Mutating a nanobody against an alpha/beta hydrolase

The target is an alpha/beta hydrolase from an unclassified Synechococcus: MTPAFGGTVERLQLDLAGHRLGIMLERSGPRTAPLWLLLPALSTVSSRSEWKPLAEAVGDQRQLASLDWPGFGDSDRPAIGYDASLLRSALRAVLSYLHTIHPGRHNGSAGCGSWSPHR

The starting nanobody, numbered sequentially like the target, is: QVQLQESGGGLVQAGGSLRLSCAASGHTSSILLMGWFRQAPGKEREFVGAILWLDPEPSYADSVKDRFTISRDNAKNTVYLEMNNLKPEDTAVYYCAASPAIPIDPYRPGEYAYWGQGTQVTVSS

Predicted structure:
């Protein structure tokens, strides 16, 4: 799969609002650098490729991640209802995944919360 | 290009409640994350909580999660911090912060691009 902004691509198989969907995720930059998740605008042609200029500008100073929303870009596009609940599920699942793979200073990991306050 | 203004600070007795507001203006359509931090005299700025524009479920520091509530009004570009059962150790300057990206570690002040000037909260015993 060809990267959209020069990173490493992977297709995550995620359970989203009762559906098993393949979601495209791309990450660029050093794996130890601070990570930002970037969200594509929701438009008729939404895709993670909109972040290519930023990825070129930041180079190795930051790790960038972005997804294609369900129903867009290289992600699965089944004939289902696309609503805010589905999009939030995708966001939460990708954030959870990024937390499991991002090597970072969690300072005991139990002391300060992450993006999963209800786990 | 984004301005943040906190309000609602003041003096309150222990056990009392207070509601802070943070109004955003300027290029607010770029904001994905808003957070609250606080700084007591002689201490480093510490994370209180944060909320994403796309997700109604806030994150909180462990020290406040049962007493503080963050909510937002997207039409007004405003985030609120409702503080209940206040304790003297909650005395601090409270800052609102915002970011155009979603950092994996939202508790770090360095991940936020915009900051308000702060509002003082003083909890007397």

All structures and binding outcomes here are computational predictions, and none has been measured.

In the first round, I102L changes a CDR3 residue that hydrogen-bonds backbone to backbone with target L37 and rests against target L37, L39 and W115, while R108E changes one that grazes target R105. Is predicted binding diminished in this variant?

Yes, greatly, and the starting design remains the running best. The variant cannot be placed reliably on the target, so no contacts explain the loss. Leucine may fit this hydrophobic patch less well than beta-branched isoleucine, but the charge reversal could also be responsible.

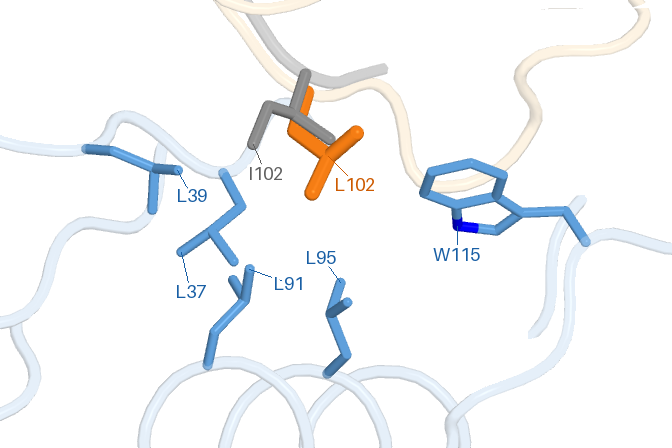
I102L is shown with the old side chain in gray, the new one in orange, and target L37, L39, L91, L95 and W115 in blue. In every panel, a dashed line is a polar contact in that particular model; the text goes by what most predictions agree on, which may be fewer bonds.

Binder S59, in CDR2, lightly brushes target S114 and W115, and binder P106, in CDR3, lies against that same tryptophan. What happens to binding in the S59G, P106Y variant?

It is predicted to go up, and both mutations are carried forward. Binder Y106 keeps the tryptophan contact and hydrogen-bonds to the backbone of target C112, while binder G59 stays peripheral. Binder D105 also gains a hydrogen bond to target H102. The added bonds may help, though neither mutation can be credited alone.

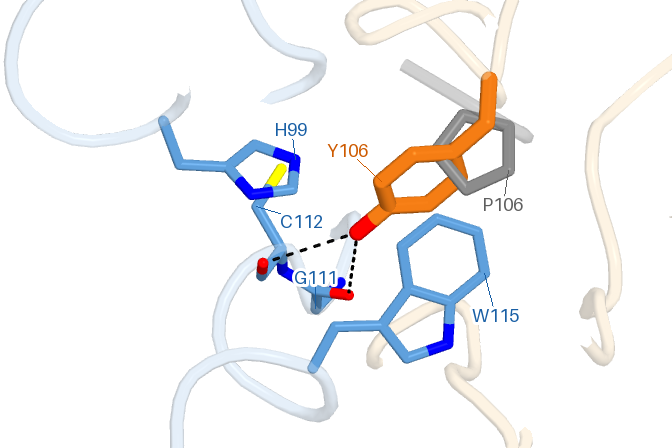
P106Y is shown with target H99, G111, C112 and W115.

Binder L32, in CDR1, leans on target L39, and binder E57, in CDR2, makes a backbone hydrogen bond to target W115. What is the expected effect of L32S with E57D?

They are expected to enhance binding, and both join the running best. Binder S32 only skims target L39, as binder D57 does target R92 and W115. Elsewhere, binder L54 and Y107 gain packing against target W69 and R105 respectively, while binder I104 loses target H99 and binder D105 loses its new bond. These mixed changes do not clearly explain the gain.

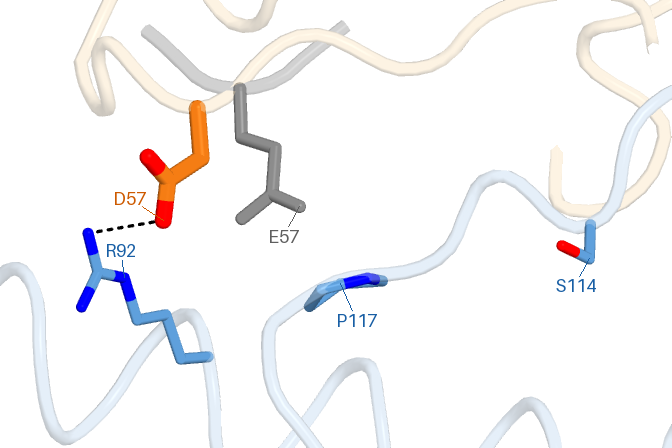
E57D appears beside target R92, S114 and P117.

In CDR2, binder L52 sits against target W115, which binder G59 hardly reaches. Before L52H with G59D goes on an order sheet, does the pair hurt binding?

Yes, predicted binding suffers, and the pair is dropped. Yet binder H52 contacts target L91 and W115, binder D59 contacts target C112, G113 and W115 with a hydrogen bond to the G113 backbone, and binder L54 gains target L87 and R88. Burying polar groups near hydrophobic residues may cost more than the added contacts return.

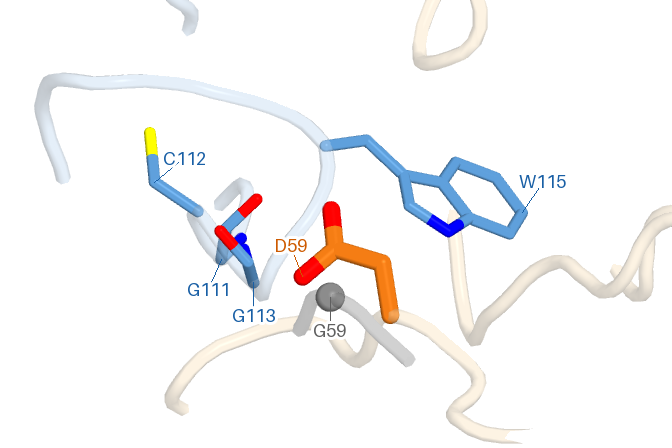
G59D is drawn with target G111, C112, G113 and W115.

S32L and Y106P restore two starting residues, replacing a serine that skims target L39 and a tyrosine lying against target W115. Is this variant a stronger binder than the running best, or a weaker one?

A weaker one, by prediction, so binder S32 and Y106 stay. The leucine regains its packing and the proline still meets the tryptophan, but the pose shifts. Binder F47 and I104 gain contacts, while binder L54 leaves target W69 and binder Y107 leaves target R105. The cost may lie in how the whole nanobody sits.

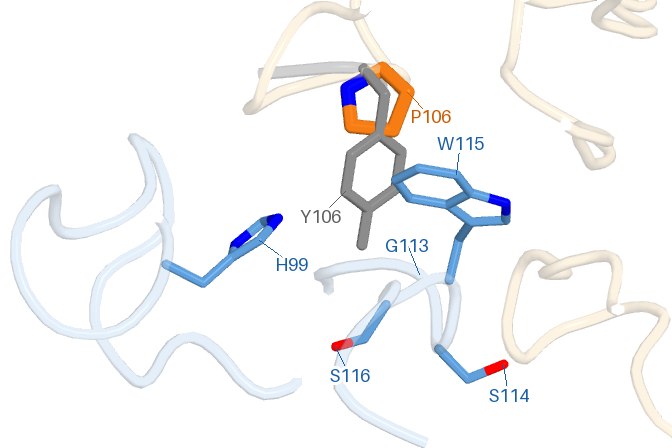
Y106P is shown with target H99, G113, S114, W115 and S116.

Binder P103, in CDR3, makes only glancing contact with target L35 and W36. Is binding diminished in the P103V variant?

Yes, modelled binding is diminished, and the proline stays. The valine settles against target W36, and binder D105 and E111 gain contacts, but binder L54 and D55 lose their packing with target W69 and R88. Proline restricts the backbone, so it may hold CDR3 in a shape that lets CDR2 engage at the same time.

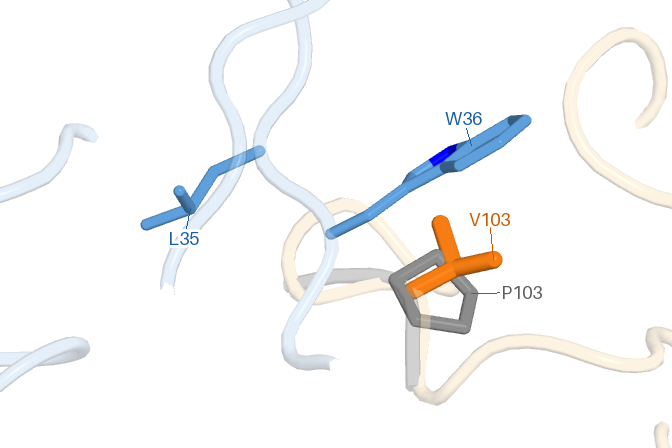
P103V appears next to target L35 and W36.

Binder R108 holds its positive charge close to that of target R105. What happens to binding in the R108Y variant?

It is predicted to stay put, and the mutation is not kept. The tyrosine lies along target R105, but binder Y107 loses its own packing there, alongside small gains elsewhere. Relief of the repulsion may be offset by that exchange, or the repulsion may be mild to begin with.

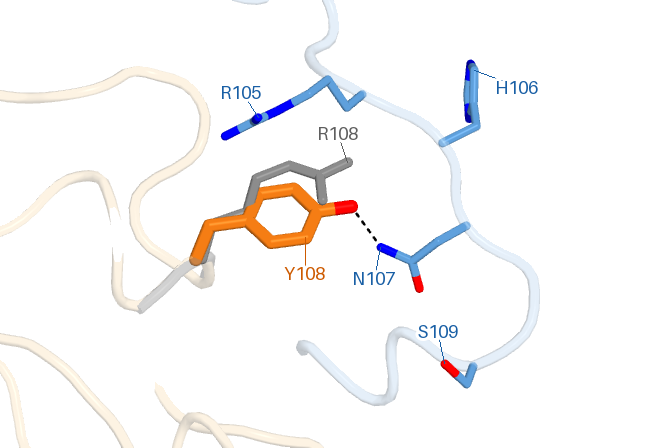
R108Y is drawn with target R105, H106, N107 and S109.

Binder D57 lies at the edge of target R92 and W115, and binder Y106 presses against that tryptophan. In short, what effect is expected from D57E with Y106I?

Essentially none is expected, and the running best stands. The longer binder E57 forms a salt bridge with target R92, while binder I106 finds no lasting contact. A gain and a loss may cancel, or neither contact may matter much.

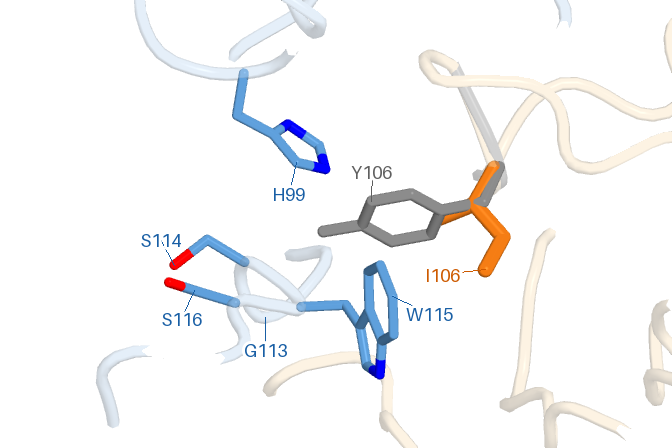
Y106I is shown with target H99, G113, S114, W115 and S116.

Binder Y107, in CDR3, rests on target R105 and hydrogen-bonds to its backbone. Would Y107L hurt binding?

No, it is computed to be essentially neutral, and it is not adopted. Leucine has no hydroxyl to donate a hydrogen bond and instead nestles against target H106 and A110. This target loop seems to offer alternative contacts of similar worth.

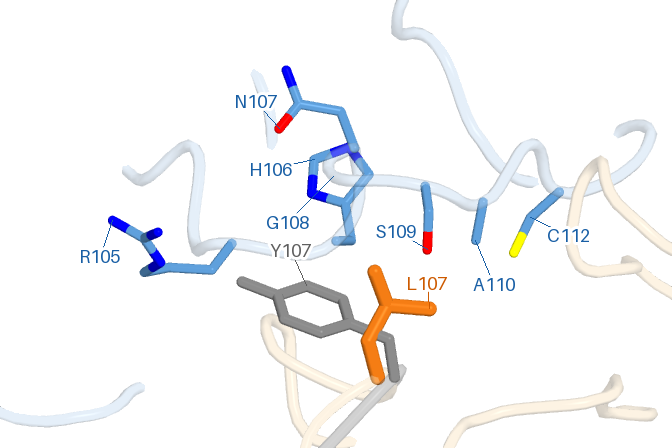
Y107L appears with target R105, H106, A110 and their neighbors.

I102V shortens the residue that pairs with the backbone of target L37 and touches target L37 and L39, while Y107P removes the ring bonded to target R105. Which better describes the variant, stronger or weaker than the running best?

Neither; it is predicted to bind equivalently and is set aside. Binder V102 keeps the backbone bond and the contact with target L39, while binder P107 has no stable partner. Valine is beta-branched like isoleucine, which may preserve the extended backbone needed to pair with a target strand.

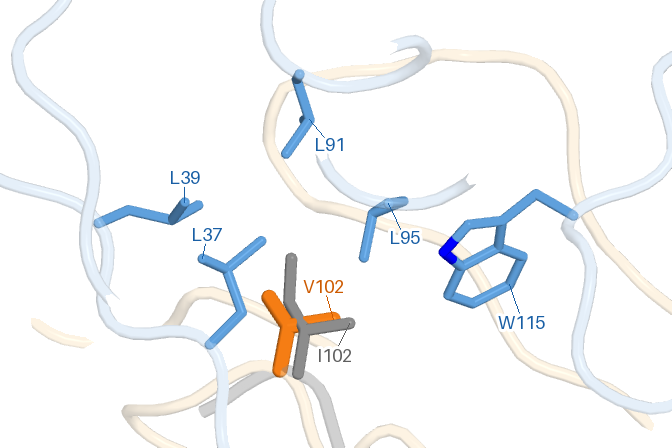
I102V is drawn among target L37, L39, L91, L95 and W115.

Y107E puts a negative charge in place of the tyrosine that lies against target R105 and bonds to its backbone. Is binding diminished?

No, it is undiminished in the prediction, and the running best is unchanged. The glutamate forms no salt bridge with target R105 and merely brushes target G113, while binder R108 picks up target H106. Binder position 107 appears to tolerate very different side chains.

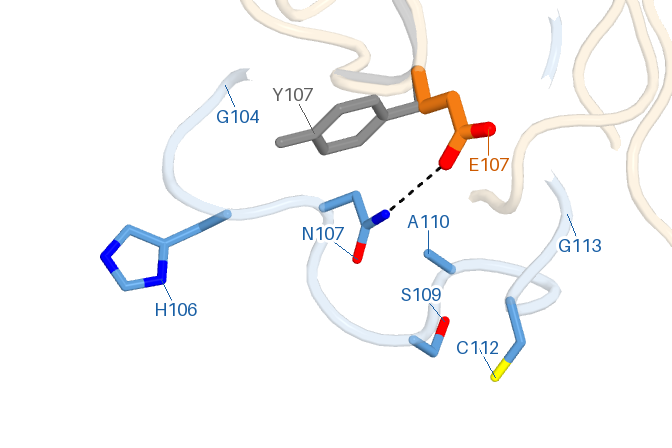
Y107E is shown near target G104, H106, C112 and G113.

Binder S99, in CDR3, has no consistent contact with the target. What happens to binding in the S99N variant?

It is predicted to go up, and S99N is carried forward. The asparagine just reaches target W36, and binder I104 regains target H99. This single mutation earns the credit, but the contacts explain little, since the same I104 contact also returns in variants that do not improve. An effect on loop shape is possible.

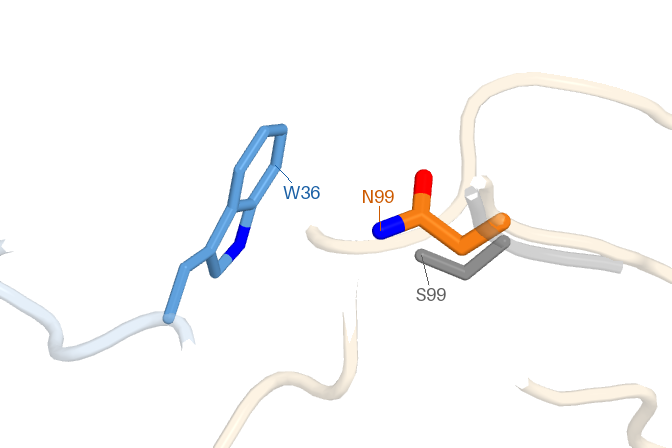
S99N appears beside target W36.

In CDR2, binder P56 grazes target R88 and binder G59 grazes target W115. What is the expected effect of P56G with G59S?

They are expected to have no real effect, and neither is kept. Binder G56 brushes target H118, while binder S59 meets target W115 and hydrogen-bonds to the backbone of target G113. Binder P58 gains a backbone bond with target S116 as binder D57 loses one to target W115. The loop seems to trade one workable arrangement for another.

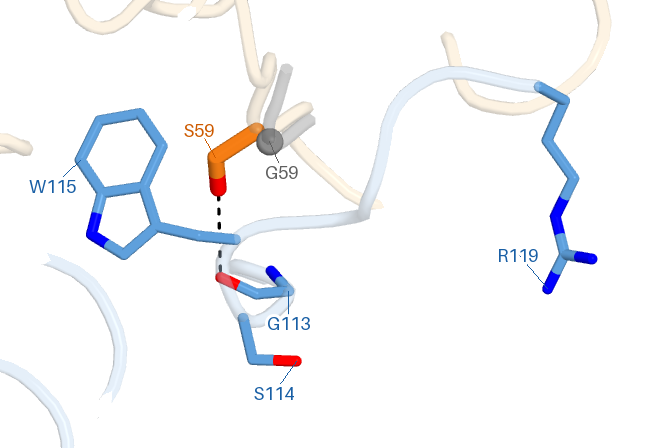
G59S is drawn with target G113, S114, W115 and R119.

Binder L52 sits against the ring of target W115. Does L52I, which moves the side chain's branch point, hurt binding?

No, it is modelled as essentially neutral, and the leucine stays. Isoleucine makes the same contact, although binder L54 loses target L91. Either hydrophobic shape seems adequate against the broad tryptophan ring.

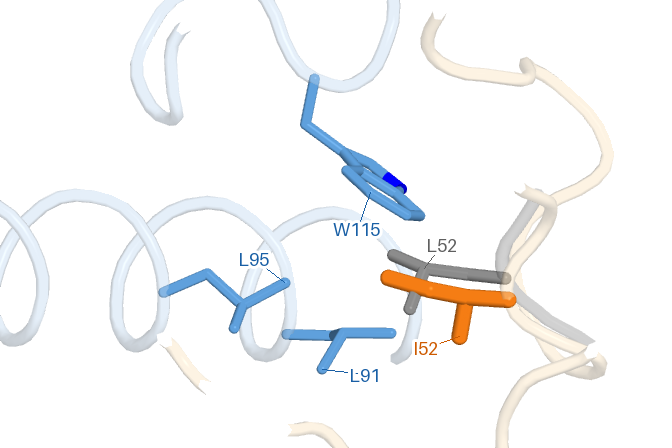
L52I is shown with target L91, L95 and W115.

Binder I104, in CDR3, pairs its backbone with target L35 and tucks among target L35, L98, H99 and H102. Is the I104L variant a stronger binder than the running best, or a weaker one?

Neither; its computed binding is equivalent, and isoleucine is retained. Leucine preserves the backbone bond and the same neighbors, suggesting that hydrophobic bulk matters more here than exact branching.

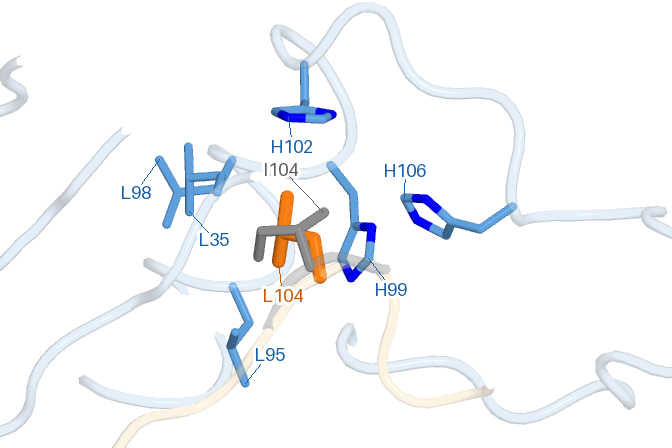
I104L appears among target L35, L98, H99 and H102.

Binder S32 scarcely reaches target L39, while binder L54, in CDR2, fits against target W69 and L91. Is binding diminished in the S32E, L54G variant?

Yes, it is predicted to be diminished, and both mutations are discarded. Binder E32 now lies against target L39, and binder G54 only brushes target R88. Losing the leucine's hydrophobic packing is a plausible cause, but so is placing a charge against a nonpolar side chain.

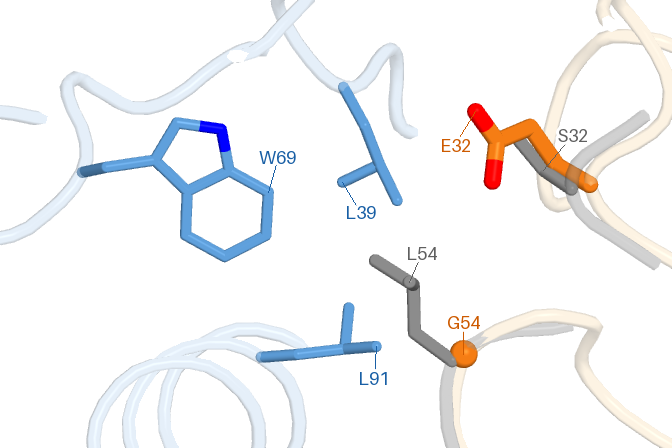
L54G and S32E are drawn with target L39, W69 and L91.

Binder P56 makes slight contact with target R88, and binder I102 pairs with the backbone of target L37 while covering target L37 and L39. What happens to binding in the P56Y, I102Q variant?

It is predicted to fall sharply, and the running best stands. No dependable bound structure emerges to explain why. Polar glutamine probably suits the target's leucines poorly, and like leucine in the first round it lacks beta-branching. Still, a bulky tyrosine replacing the CDR2 proline could contribute.

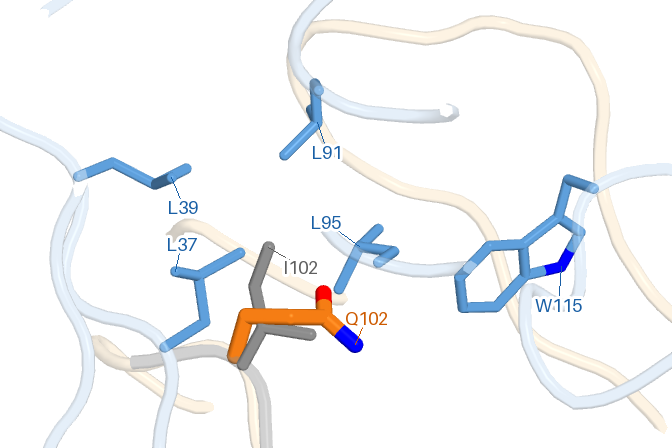
I102Q is shown among target L37, L39, L91, L95 and W115.

Binder Y107 bonds to the backbone of target R105 and touches target R105 and C112, while binder E111, also in CDR3, hydrogen-bonds to target W36 and forms a salt bridge with target R62. Would Y107W with E111W hurt binding?

Yes, modelled binding suffers, and neither is kept. Binder W107 rests on target G104 and H106, and binder W111 on target P34, W36 and R62, but the polar bonds are gone. Since binder position 107 tolerates other replacements, losing the glutamate is the likelier cause, though it is not tested alone.

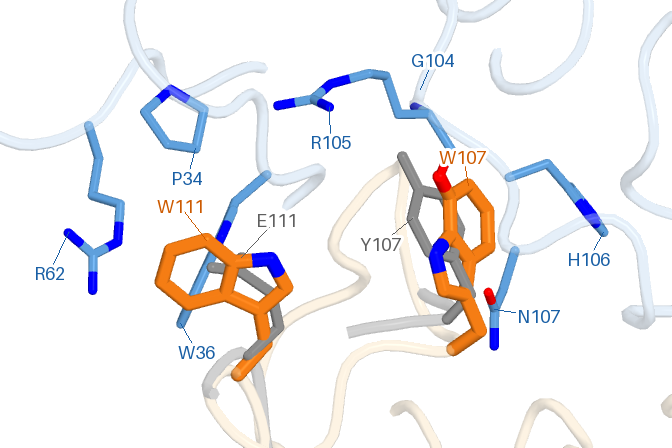
Y107W and E111W appear with target P34, W36, R62, G104, R105 and H106.

The best design overall is the one formed by adding S99N, and it carries L32S, E57D, S59G, S99N and P106Y. It is predicted to bind far better than the start, with moderate confidence in its modelled interface.

Its sequence is: QVQLQESGGGLVQAGGSLRLSCAASGHTSSISLMGWFRQAPGKEREFVGAILWLDPDPGYADSVKDRFTISRDNAKNTVYLEMNNLKPEDTAVYYCAANPAIPIDYYRPGEYAYWGQGTQVTVSS

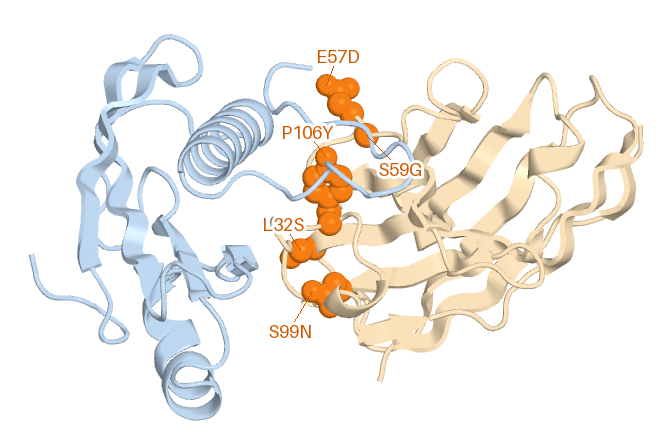
The whole final complex is shown with the target in pale blue, the binder in pale orange, and side chains that differ from the start as orange spheres.

What does this target want from a binder?

The predictions favor a CDR3 whose backbone pairs with target L35 and L37 and whose side chains cover the hydrophobic surface nearby. That means isoleucine or valine at binder position 102, proline at 103, and isoleucine or leucine at 104. They also favor asparagine at binder position 99 and, less certainly, glutamate at 111 facing target W36 and R62.

In CDR2, they favor leucine or isoleucine at binder position 52 against target W115, leucine at 54 against target W69 and L91, and acidic residues at binder positions 55 and 57 near target R92. Binder S32, D57, G59 and Y106 arrive in pairs, so their separate worth is uncertain, while binder positions 107 and 108 leave room for variety.

The changes to avoid, all seen within paired mutations, are leucine or glutamine at binder position 102, polar replacement of binder L52, removal of the binder L54 side chain, and trading binder E111 for aromatic bulk. Extra contacts alone are a poor guide, since several variants gain them with no rise in predicted binding.